The patch this nanobody covers is a mix of short helices and loops on a Burkholderiales protein, an antitoxin Xre/MbcA/ParS-like toxin-binding domain-containing protein. It offers exposed hydrophobic side chains, a stretch of open backbone and a cluster of aspartates. Every structure and effect here is computed, not measured, with a prediction model scoring each interface.

The target sequence: MLPERHLSQLTDPSAPHSPSAKARTVFTRRANAVVPLHWLSTAAAFSGTGGLVSGDDLADLIRHRCEVAGWLPDSEPVSLVARWIVTRAVVSLDSPWGPMFPLFQFDLPTASVIDAMTPLLNELRPVFDDVELALWFVTPNDWLGGARPVSAMHHSLPAVLQAARADRFVAGGQ

The starting nanobody: QVQLQESGGGLVQAGGSLRLSCAASGNYEGRMIMGWYRQAPGKEREFVAAINSKGKPYYADSVKGRFTISRDNAKNTVYLQMNSLKPEDTAVYYCASFSFAYWGQGTQVTVSS

Here is the predicted structure of the unmutated complex.
């Protein structure tokens, strides 16, 4: 169970001796709405999985998708989103216009977070910050033969959990 | 796929005004944080303005008080009203979705002295 395979998943794979945390895209938030140097490249990492949305937009999407599916949730969608934030049930990225949520986490027609998120977040939060955690899901993973966790978790959650445990071990030993 | 089409650029004298438009089309769902950035030759790109789904605007310090961003959600269109234009505003202006990192092809704004 070799750390070299793990390092190619978390950093630029061209540099096995590079500082893995410093090789990642650094997101710097500015309060005066200056777009961070890396925000657009960070956001691009999620465009193939539905992109990033604000909490208000997430609530609006939930309401719309539930109505199309023929029902309304018991709780207002804004209240659901607020609960997910407070309970840390989801990952978000800080931005000049507030927290932005990767859409891949949600089953919008059922007004829910997909079930795979809880065990994966429990495994990875001890060693990854929010940017690293969000990017982990959309980054090709050597433990998965180059597949992205977000793609694999819908049909092979045990394999994705094994990849998460391996990456936790390499990143911090816990 | 979302397509963004900018319009409204052109040549204008210093102190003049232009209004840029950005129409979003294609397969897209939900509201996005939309806005503008610009790039002058030989310079790094620069954030100009953004507007969220509820109409709250955000501006770079260099354009506050001179530029106004707005949106018409029924038309899926975002507008940038640029007043009191200066030669340093000369650039290609790109409409962007900050949710999807999509950009239009840009529209040239040239401010002559």
């Amino acid at each position: 169970m070799l750390p070299e395979r793990h390092l190619s998943q978390l950093t630029d794979p061209s540099a096995p001796h590079s500082p893995s945390a410093k090789a990642r895209t650094v997101f710097t938030r500015r309060a005066n709405a200056v777009v961070p140097l890396h925000w657009l490249s960070t956001a691009a990492a999620f465009s193939g999985t539905g992109g990033l949305v604000s909490g208000d937009d997430l609530a609006d999407l939930i309401r719309h998708r539930c109505e199309v599916a023929g029902w309304l949730p018991d709780s207002e969608p804004v209240s659901l989103v607020a609960r997910w934030i407070v309970t840390r049930a989801v990952v978000s990225l800080d931005s000049p216009w507030g927290p932005m949520f990767p859409l891949f986490q949600f089953d919008l027609p059922t007004a829910s977070v997909i079930d795979a998120m809880t065990p994966l977040l429990n495994e990875l939060r001890p060693v990854f910050d929010d940017v690293e955690l969000a990017l982990w899901f959309v980054t090709p993973n050597d433990w998965l033969g180059g597949a992205r966790p977000v793609s694999a978790m819908h049909h092979s959650l045990p394999a994705v959990l094994q990849a998460a445990r391996a990456d936790r071990f390499v990143a911090g030993g816990q | 796929q979302v397509q963004l089409q900018e319009s409204g650029g052109g040549l204008v004298q210093a102190g003049g005004s232009l209004r840029l438009s950005c129409a979003a089309s294609g397969n897209y769902e939900g509201r996005m944080i939309m806005g503008w950035y610009r790039q002058a030759p030989g310079k790094e790109r620069e954030f100009v303005a953004a507007i969220n789904s509820k109409g709250k605007p955000y501006y770079a310090d260099s354009v506050k008080g001179r530029f106004t961003i707005s949106r018409d959600n029924a038309k899926n269109t975002v507008y940038l009203q640029m007043n009191s234009l200066k030669p340093e505003d000369t650039a290609v202006y790109y409409c962007a979705s900050f949710s999807f990192a999509y950009w239009g092809q840009g529209t040239q704004v040239t401010v002559s002295s």

Numbering runs sequentially along each chain, not by an antibody scheme. At the start, the binder's Phe98 in CDR3 lies against target Trp39, Leu40 and Trp97, and its Ser99 pairs backbones with target Leu52. Binder Ile33, Ala50 and Tyr58 also meet Trp97, while Ser53 and Lys54 in CDR2 face the target's aspartates. Each candidate mutates the parent sequence, meaning the best design so far, and is compared with it.

The first candidate, Phe98→Val/Ser99→Phe, is computed to be highly unfavorable. The model cannot place it with confidence, so its contacts are unknown. Valine may be too short to span target Trp39, Leu40 and Trp97, and a ring at 99 may crowd the backbone pairing with Leu52.

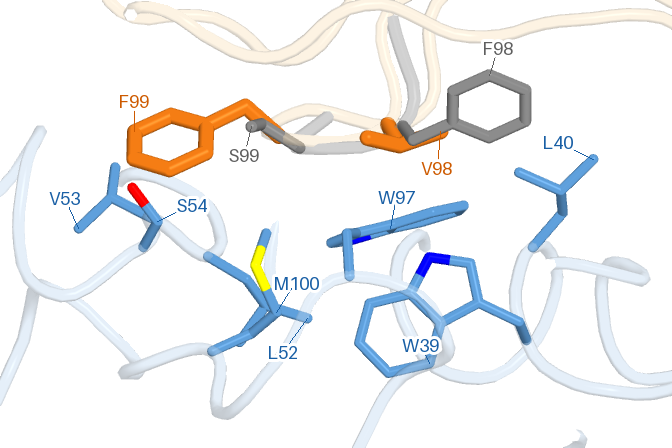
Phe98→Val/Ser99→Phe laid onto the parent's pose near target Trp39, Leu40, Leu52 and Trp97, with old side chains gray, new ones orange and target residues blue. These views use one predicted model apiece and draw its polar contacts as dashes; the description keeps to bonds found in a majority of the models.

Ile33→Tyr/Ser99→Asp is far inferior by the score, again with no reliable pose. In CDR1, Ile33 rests on target Trp97 and Met100, where tyrosine may be too bulky. Aspartate at 99 could also bring negative charge too near target Asp57.

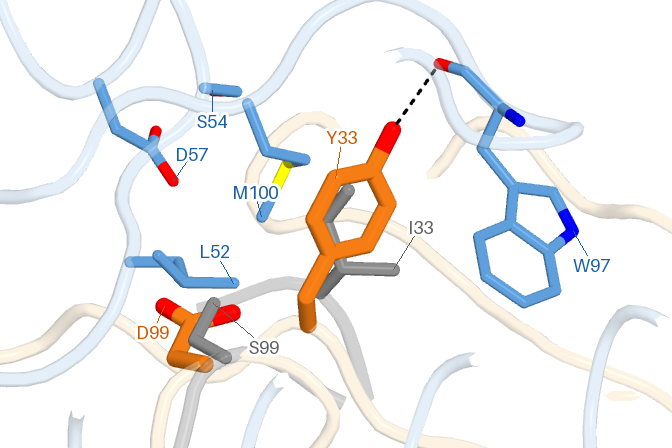
Ile33→Tyr/Ser99→Asp with target Leu52, Asp57, Trp97 and Met100.

With Gly30→Phe/Phe100→Thr, predicted binding is improved. Gly30 in CDR1 has no stable contact, whereas phenylalanine reaches target Leu61 and Leu103. In CDR3, the ring that lay on target Gly50 and Gly51 gives way to a threonine that only grazes them and Ser47, and the binder repositions. Covering leucines plausibly pays better than covering glycines, though neither mutation is tested alone. Both enter the parent sequence.

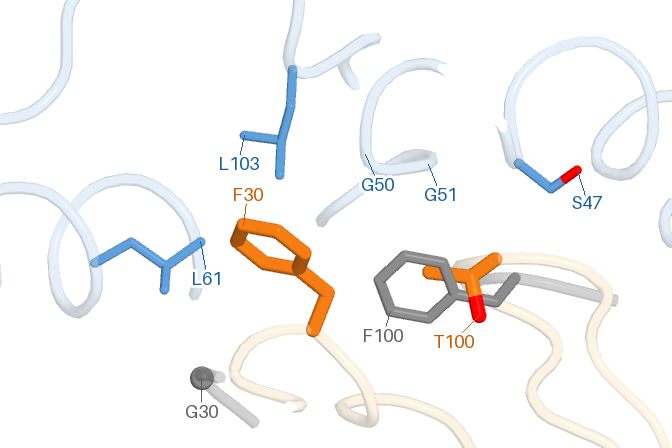
Gly30→Phe/Phe100→Thr with target Ser47, Gly50, Gly51, Leu61 and Leu103.

Ser97→Thr/Tyr102→Asn, both in CDR3, is predicted to bind more weakly. Threonine skims target Leu40 just as serine does, and asparagine loses the tyrosine's faint touch on target Ser47. Packing on target Pro36 and Leu40 actually grows elsewhere, so the contacts do not explain the decline.

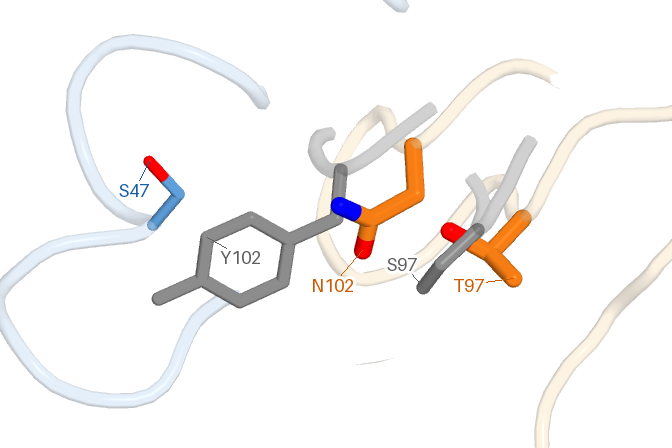
Ser97→Thr/Tyr102→Asn beside target Ser47.

Predicted binding is sharply reduced by Ile33→Trp/Phe98→Val. The new tryptophan keeps target Trp97 but loses Met100. Valine holds only Leu40, giving up the phenylalanine's contacts with target Pro36, Trp39 and Trp97 and its backbone hydrogen bond to Trp39. The pose moves, and the hydrophobic center seems poorly filled.

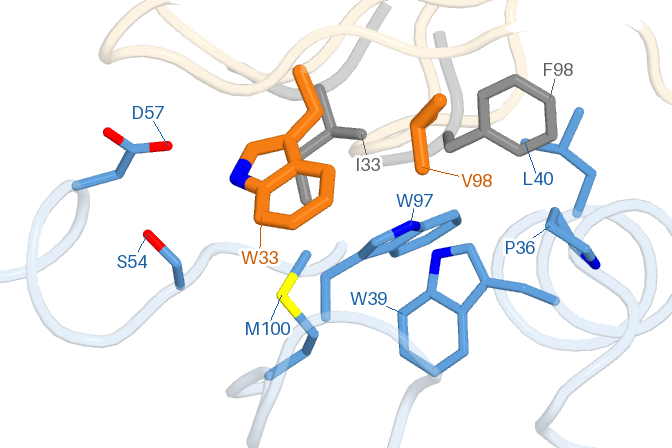
Ile33→Trp/Phe98→Val with target Pro36, Trp39, Leu40, Trp97 and Met100.

Ile33→Phe/Tyr58→Leu is computed to be strongly unfavorable. Phe33 still meets target Trp97 and Met100, and Leu58 in CDR2 keeps Trp97 while adding Pro96. Binder Tyr28 also reaches target Leu61. The contacts show no obvious loss, but the pose changes, perhaps to accommodate the ring at 33.

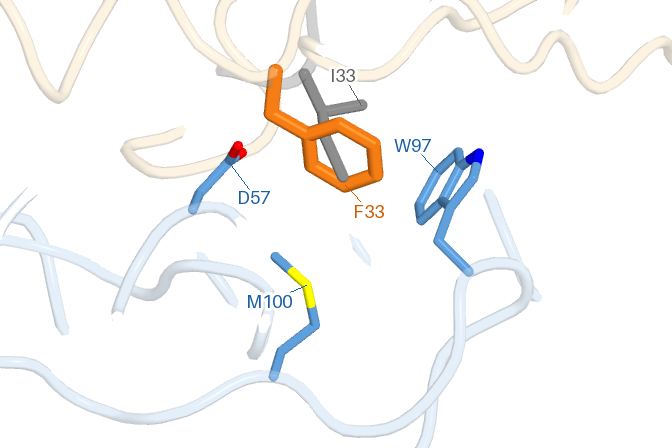
Ile33→Phe with target Asp57, Trp97 and Met100.

Ile33→Phe/Tyr102→Gln is predicted to bind much more weakly. Phe33 again retains target Trp97 and Met100 in a displaced pose, while glutamine drops the light contact with target Ser47. Every aromatic tried at 33 has come with a large setback, which suggests a space better suited to isoleucine, although each had a partner mutation.

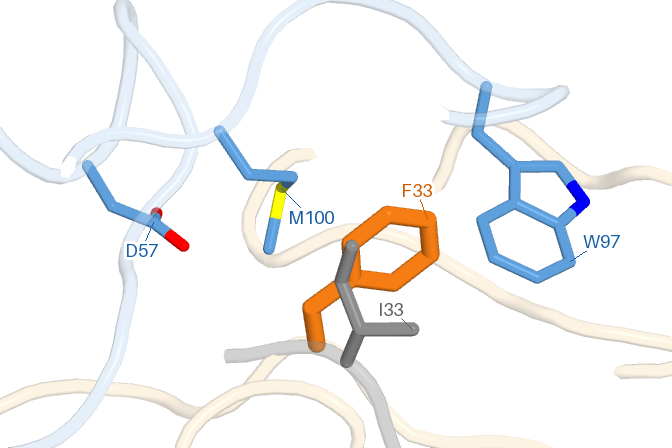
Ile33→Phe alongside target Asp57, Trp97 and Met100.

Lys54→Arg/Ala101→Gly is superior by the score. Arginine preserves the salt bridge to target Asp60. Glycine at 101 in CDR3 only brushes target Leu40, Ala43 and Ala44, where alanine pressed on the latter two. The binder resettles, and its framework Trp103 gains contact with Leu40. Arginine's broad charged group may suit the aspartates, or losing a methyl may ease the fit against the helix. Both mutations carry forward.

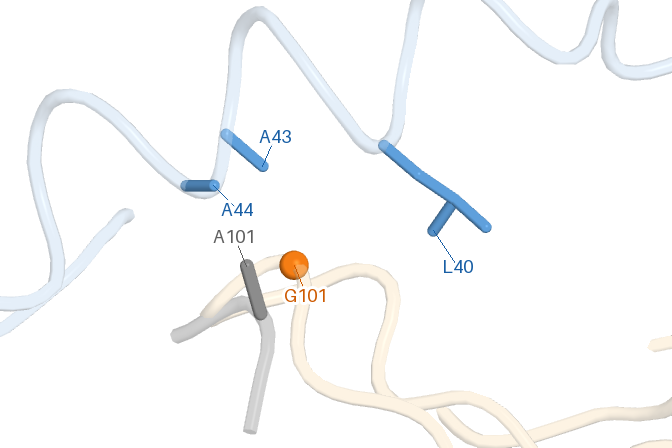
Ala101→Gly with target Leu40, Ala43 and Ala44.

Met32→Phe/Phe98→Leu is computed to be favorable. Met32 in CDR1 has no lasting contact, but phenylalanine lies across target Val53, Asp57 and Leu61. Leu98 gives up target Val35 yet keeps Trp39, Leu40, Trp97 and the backbone hydrogen bond, so it seems to have the reach valine lacks.

As the pose adjusts, binder Phe47 meets target Trp97 and Ser99 adds a hydrogen bond to the backbone of target Leu52. Binder Phe30 leaves target Val53, and Ile33 leaves Met100. The pair joins the parent sequence.

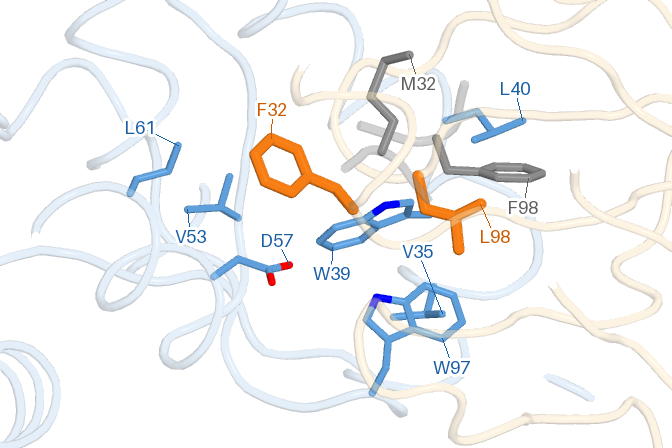
Met32→Phe/Phe98→Leu with target Trp39, Leu40, Val53, Asp57, Leu61 and Trp97.

For Phe32→Ile/Ser99→Trp, predicted binding is greatly reduced, and no dependable pose emerges. Isoleucine may not cover target Val53 and Leu61 as the ring does. Tryptophan probably struggles to fit where serine makes two hydrogen bonds with target Leu52.

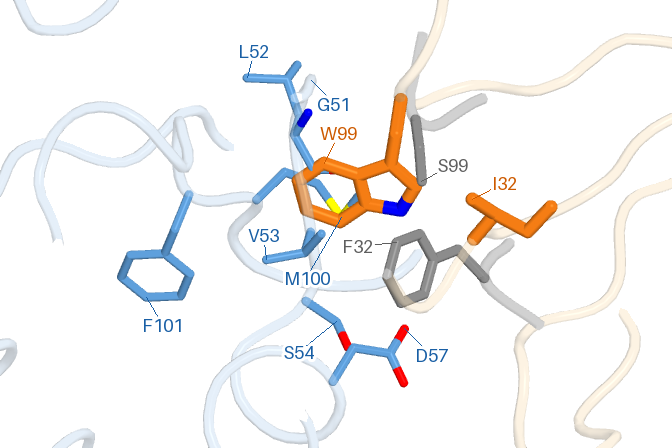
Phe32→Ile/Ser99→Trp overlaid on the parent's pose, with target Leu52, Val53 and Asp57.

Ala96→Ile/Leu98→Phe is markedly inferior by the score. Both CDR3 positions keep their partners: target Leu40 for 96, and Trp39, Leu40 and Trp97 for 98. The binder moves, however, and its Phe47 loses target Trp97 while Arg54 gains a salt bridge to Asp56. Earlier parents accommodate Phe98, so the trouble may be the isoleucine or the combined bulk around Leu40.

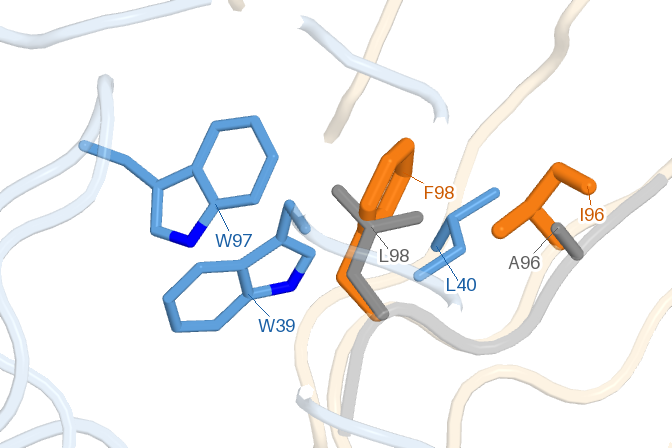
Ala96→Ile/Leu98→Phe with target Trp39, Leu40 and Trp97.

Tyr28→His/Arg54→Ala is predicted to bind more weakly. Histidine loses a marginal CDR1 contact with target Leu61. Alanine abandons arginine's packing on target Asp56 and its salt bridges to Asp57 and Asp60. In the altered pose, binder Leu98 also slips off target Leu40 and Tyr102 off Ser47. Removing positive charge from an acidic patch is the likeliest cause.

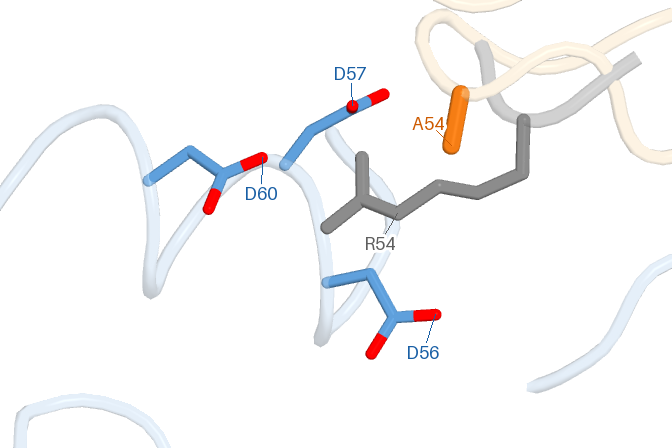
Arg54→Ala facing target Asp56, Asp57 and Asp60.

Tyr28→Thr/Thr100→Pro is computed to be very unfavorable, leaving the model unsure where the binder sits. The original residues touch the target only lightly, Tyr28 at Leu61 and Thr100 at Ala43, Ala44, Ser47 and Gly51. Proline restricts the backbone, so it may distort CDR3 right beside Ser99.

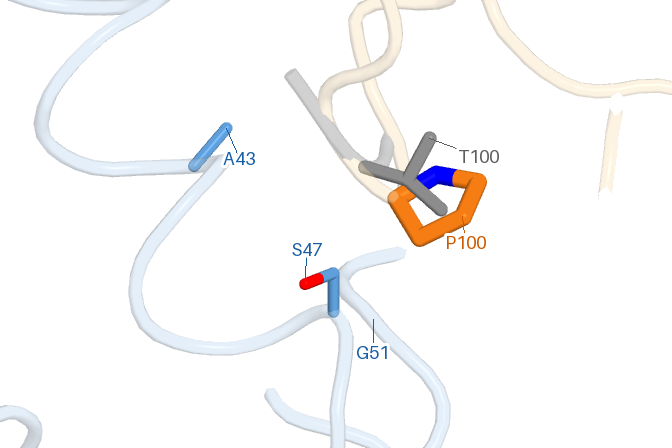
Thr100→Pro with target Ala43, Ser47 and Gly51.

Predicted binding is essentially unchanged by Tyr58→Phe/Tyr102→Lys, and the parent sequence stays. Phe58 keeps target Trp97 and adds Pro96, while lysine has a looser contact with target Ser47 than tyrosine does. Unless the effects cancel, the hydroxyl at 58 and the ring at 102 both look dispensable.

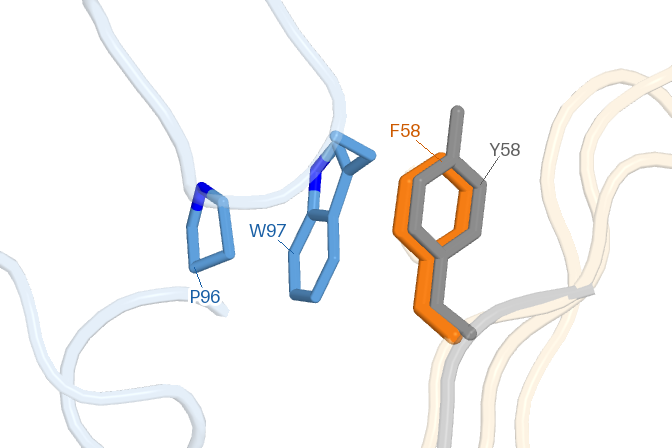
Tyr58→Phe with target Pro96 and Trp97.

By the score, Phe32→Trp/Ser97→Met is inferior. Tryptophan retains target Val53 but loses Asp57 and Leu61, and methionine reaches target Leu40 no better than serine. The larger ring at 32 appears to fit less well than phenylalanine.

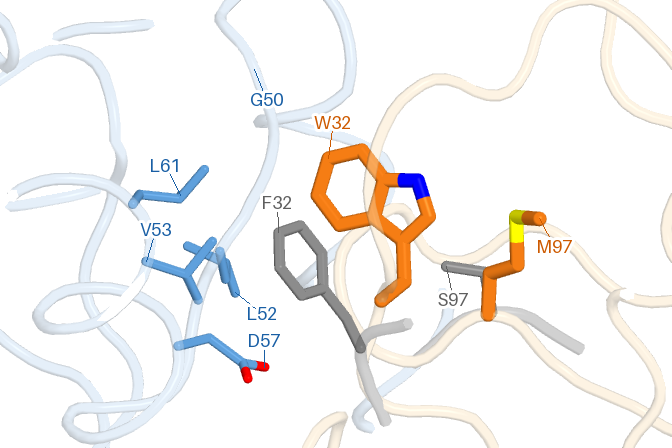
Phe32→Trp/Ser97→Met with target Val53, Asp57 and Leu61.

Tyr58→Asn/Thr100→Gly is predicted to bind far more weakly. Asparagine trades packing on target Trp97 for a hydrogen bond to the backbone of target Ala33, and glycine loses a slight touch on target Gly51. The pose changes, taking binder Phe47 off Trp97 and costing Ser99 its extra hydrogen bond. New packing by binder Phe30 and Ile33 apparently cannot compensate.

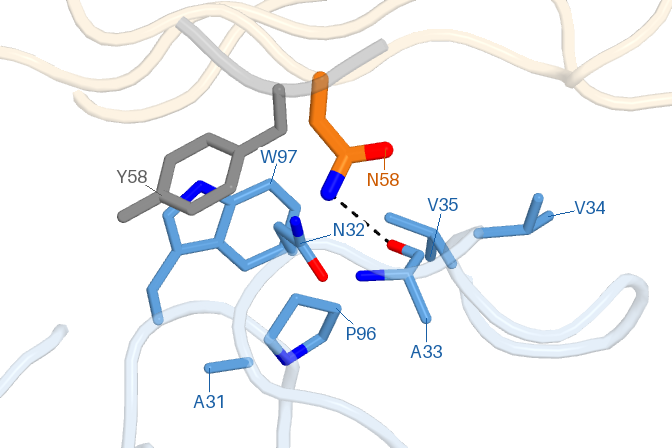
Tyr58→Asn with target Ala33, Pro96 and Trp97.

With Tyr58→Lys/Ser99→Asn, predicted binding is steeply reduced. Lysine lies along target Val34, Pro96 and Trp97, and asparagine keeps both hydrogen bonds to target Leu52. The binder shifts and picks up other contacts, but its Phe47 again leaves Trp97. The contacts explain this only partly, and a flexible charged chain may be a poor substitute for a ring against tryptophan.

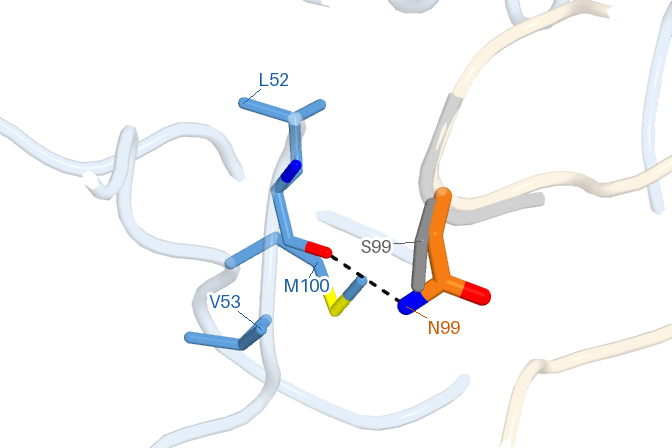
Ser99→Asn with target Leu52, Val53 and Met100.

The best design overall carries Gly30→Phe/Met32→Phe/Lys54→Arg/Phe98→Leu/Phe100→Thr/Ala101→Gly. It is predicted to bind much more tightly than the start, with a confidently modelled interface.

Its sequence: QVQLQESGGGLVQAGGSLRLSCAASGNYEFRFIMGWYRQAPGKEREFVAAINSRGKPYYADSVKGRFTISRDNAKNTVYLQMNSLKPEDTAVYYCASLSTGYWGQGTQVTVSS

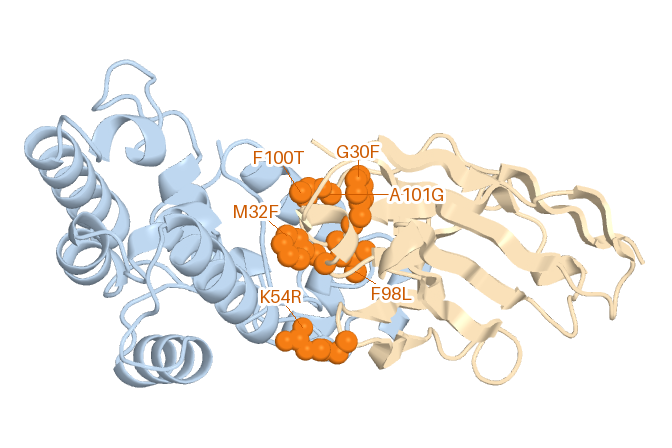
The final complex, with the target pale blue, the binder pale orange and side chains that differ from the start as orange spheres.

The predictions favor a hydrophobic center of well-matched size, though paired mutations make any single residue's role an inference. Binder Leu98 spans target Trp39, Leu40 and Trp97 and bonds to Trp39 through its backbone. Binder Tyr37, Ala96 and Trp103 surround Leu40, while Ile33, Phe47, Ala50 and an aromatic at 58 enclose Trp97. Phenylalanine at 32 covers target Val53 and Leu61.

On the polar side, they favor a small serine at 99 against the backbone of target Leu52, with binder Ser53 bonding to Asp57 and a positive residue at 54, here arginine, bridging Asp57 and Asp60. Position 102 looks more forgiving, since it accepts lysine.

The predictions discourage aromatics at 33, valine at 98, added bulk at both 96 and 98, replacing Ser99, proline or glycine at 100, and losing the ring at 58 or the charge at 54.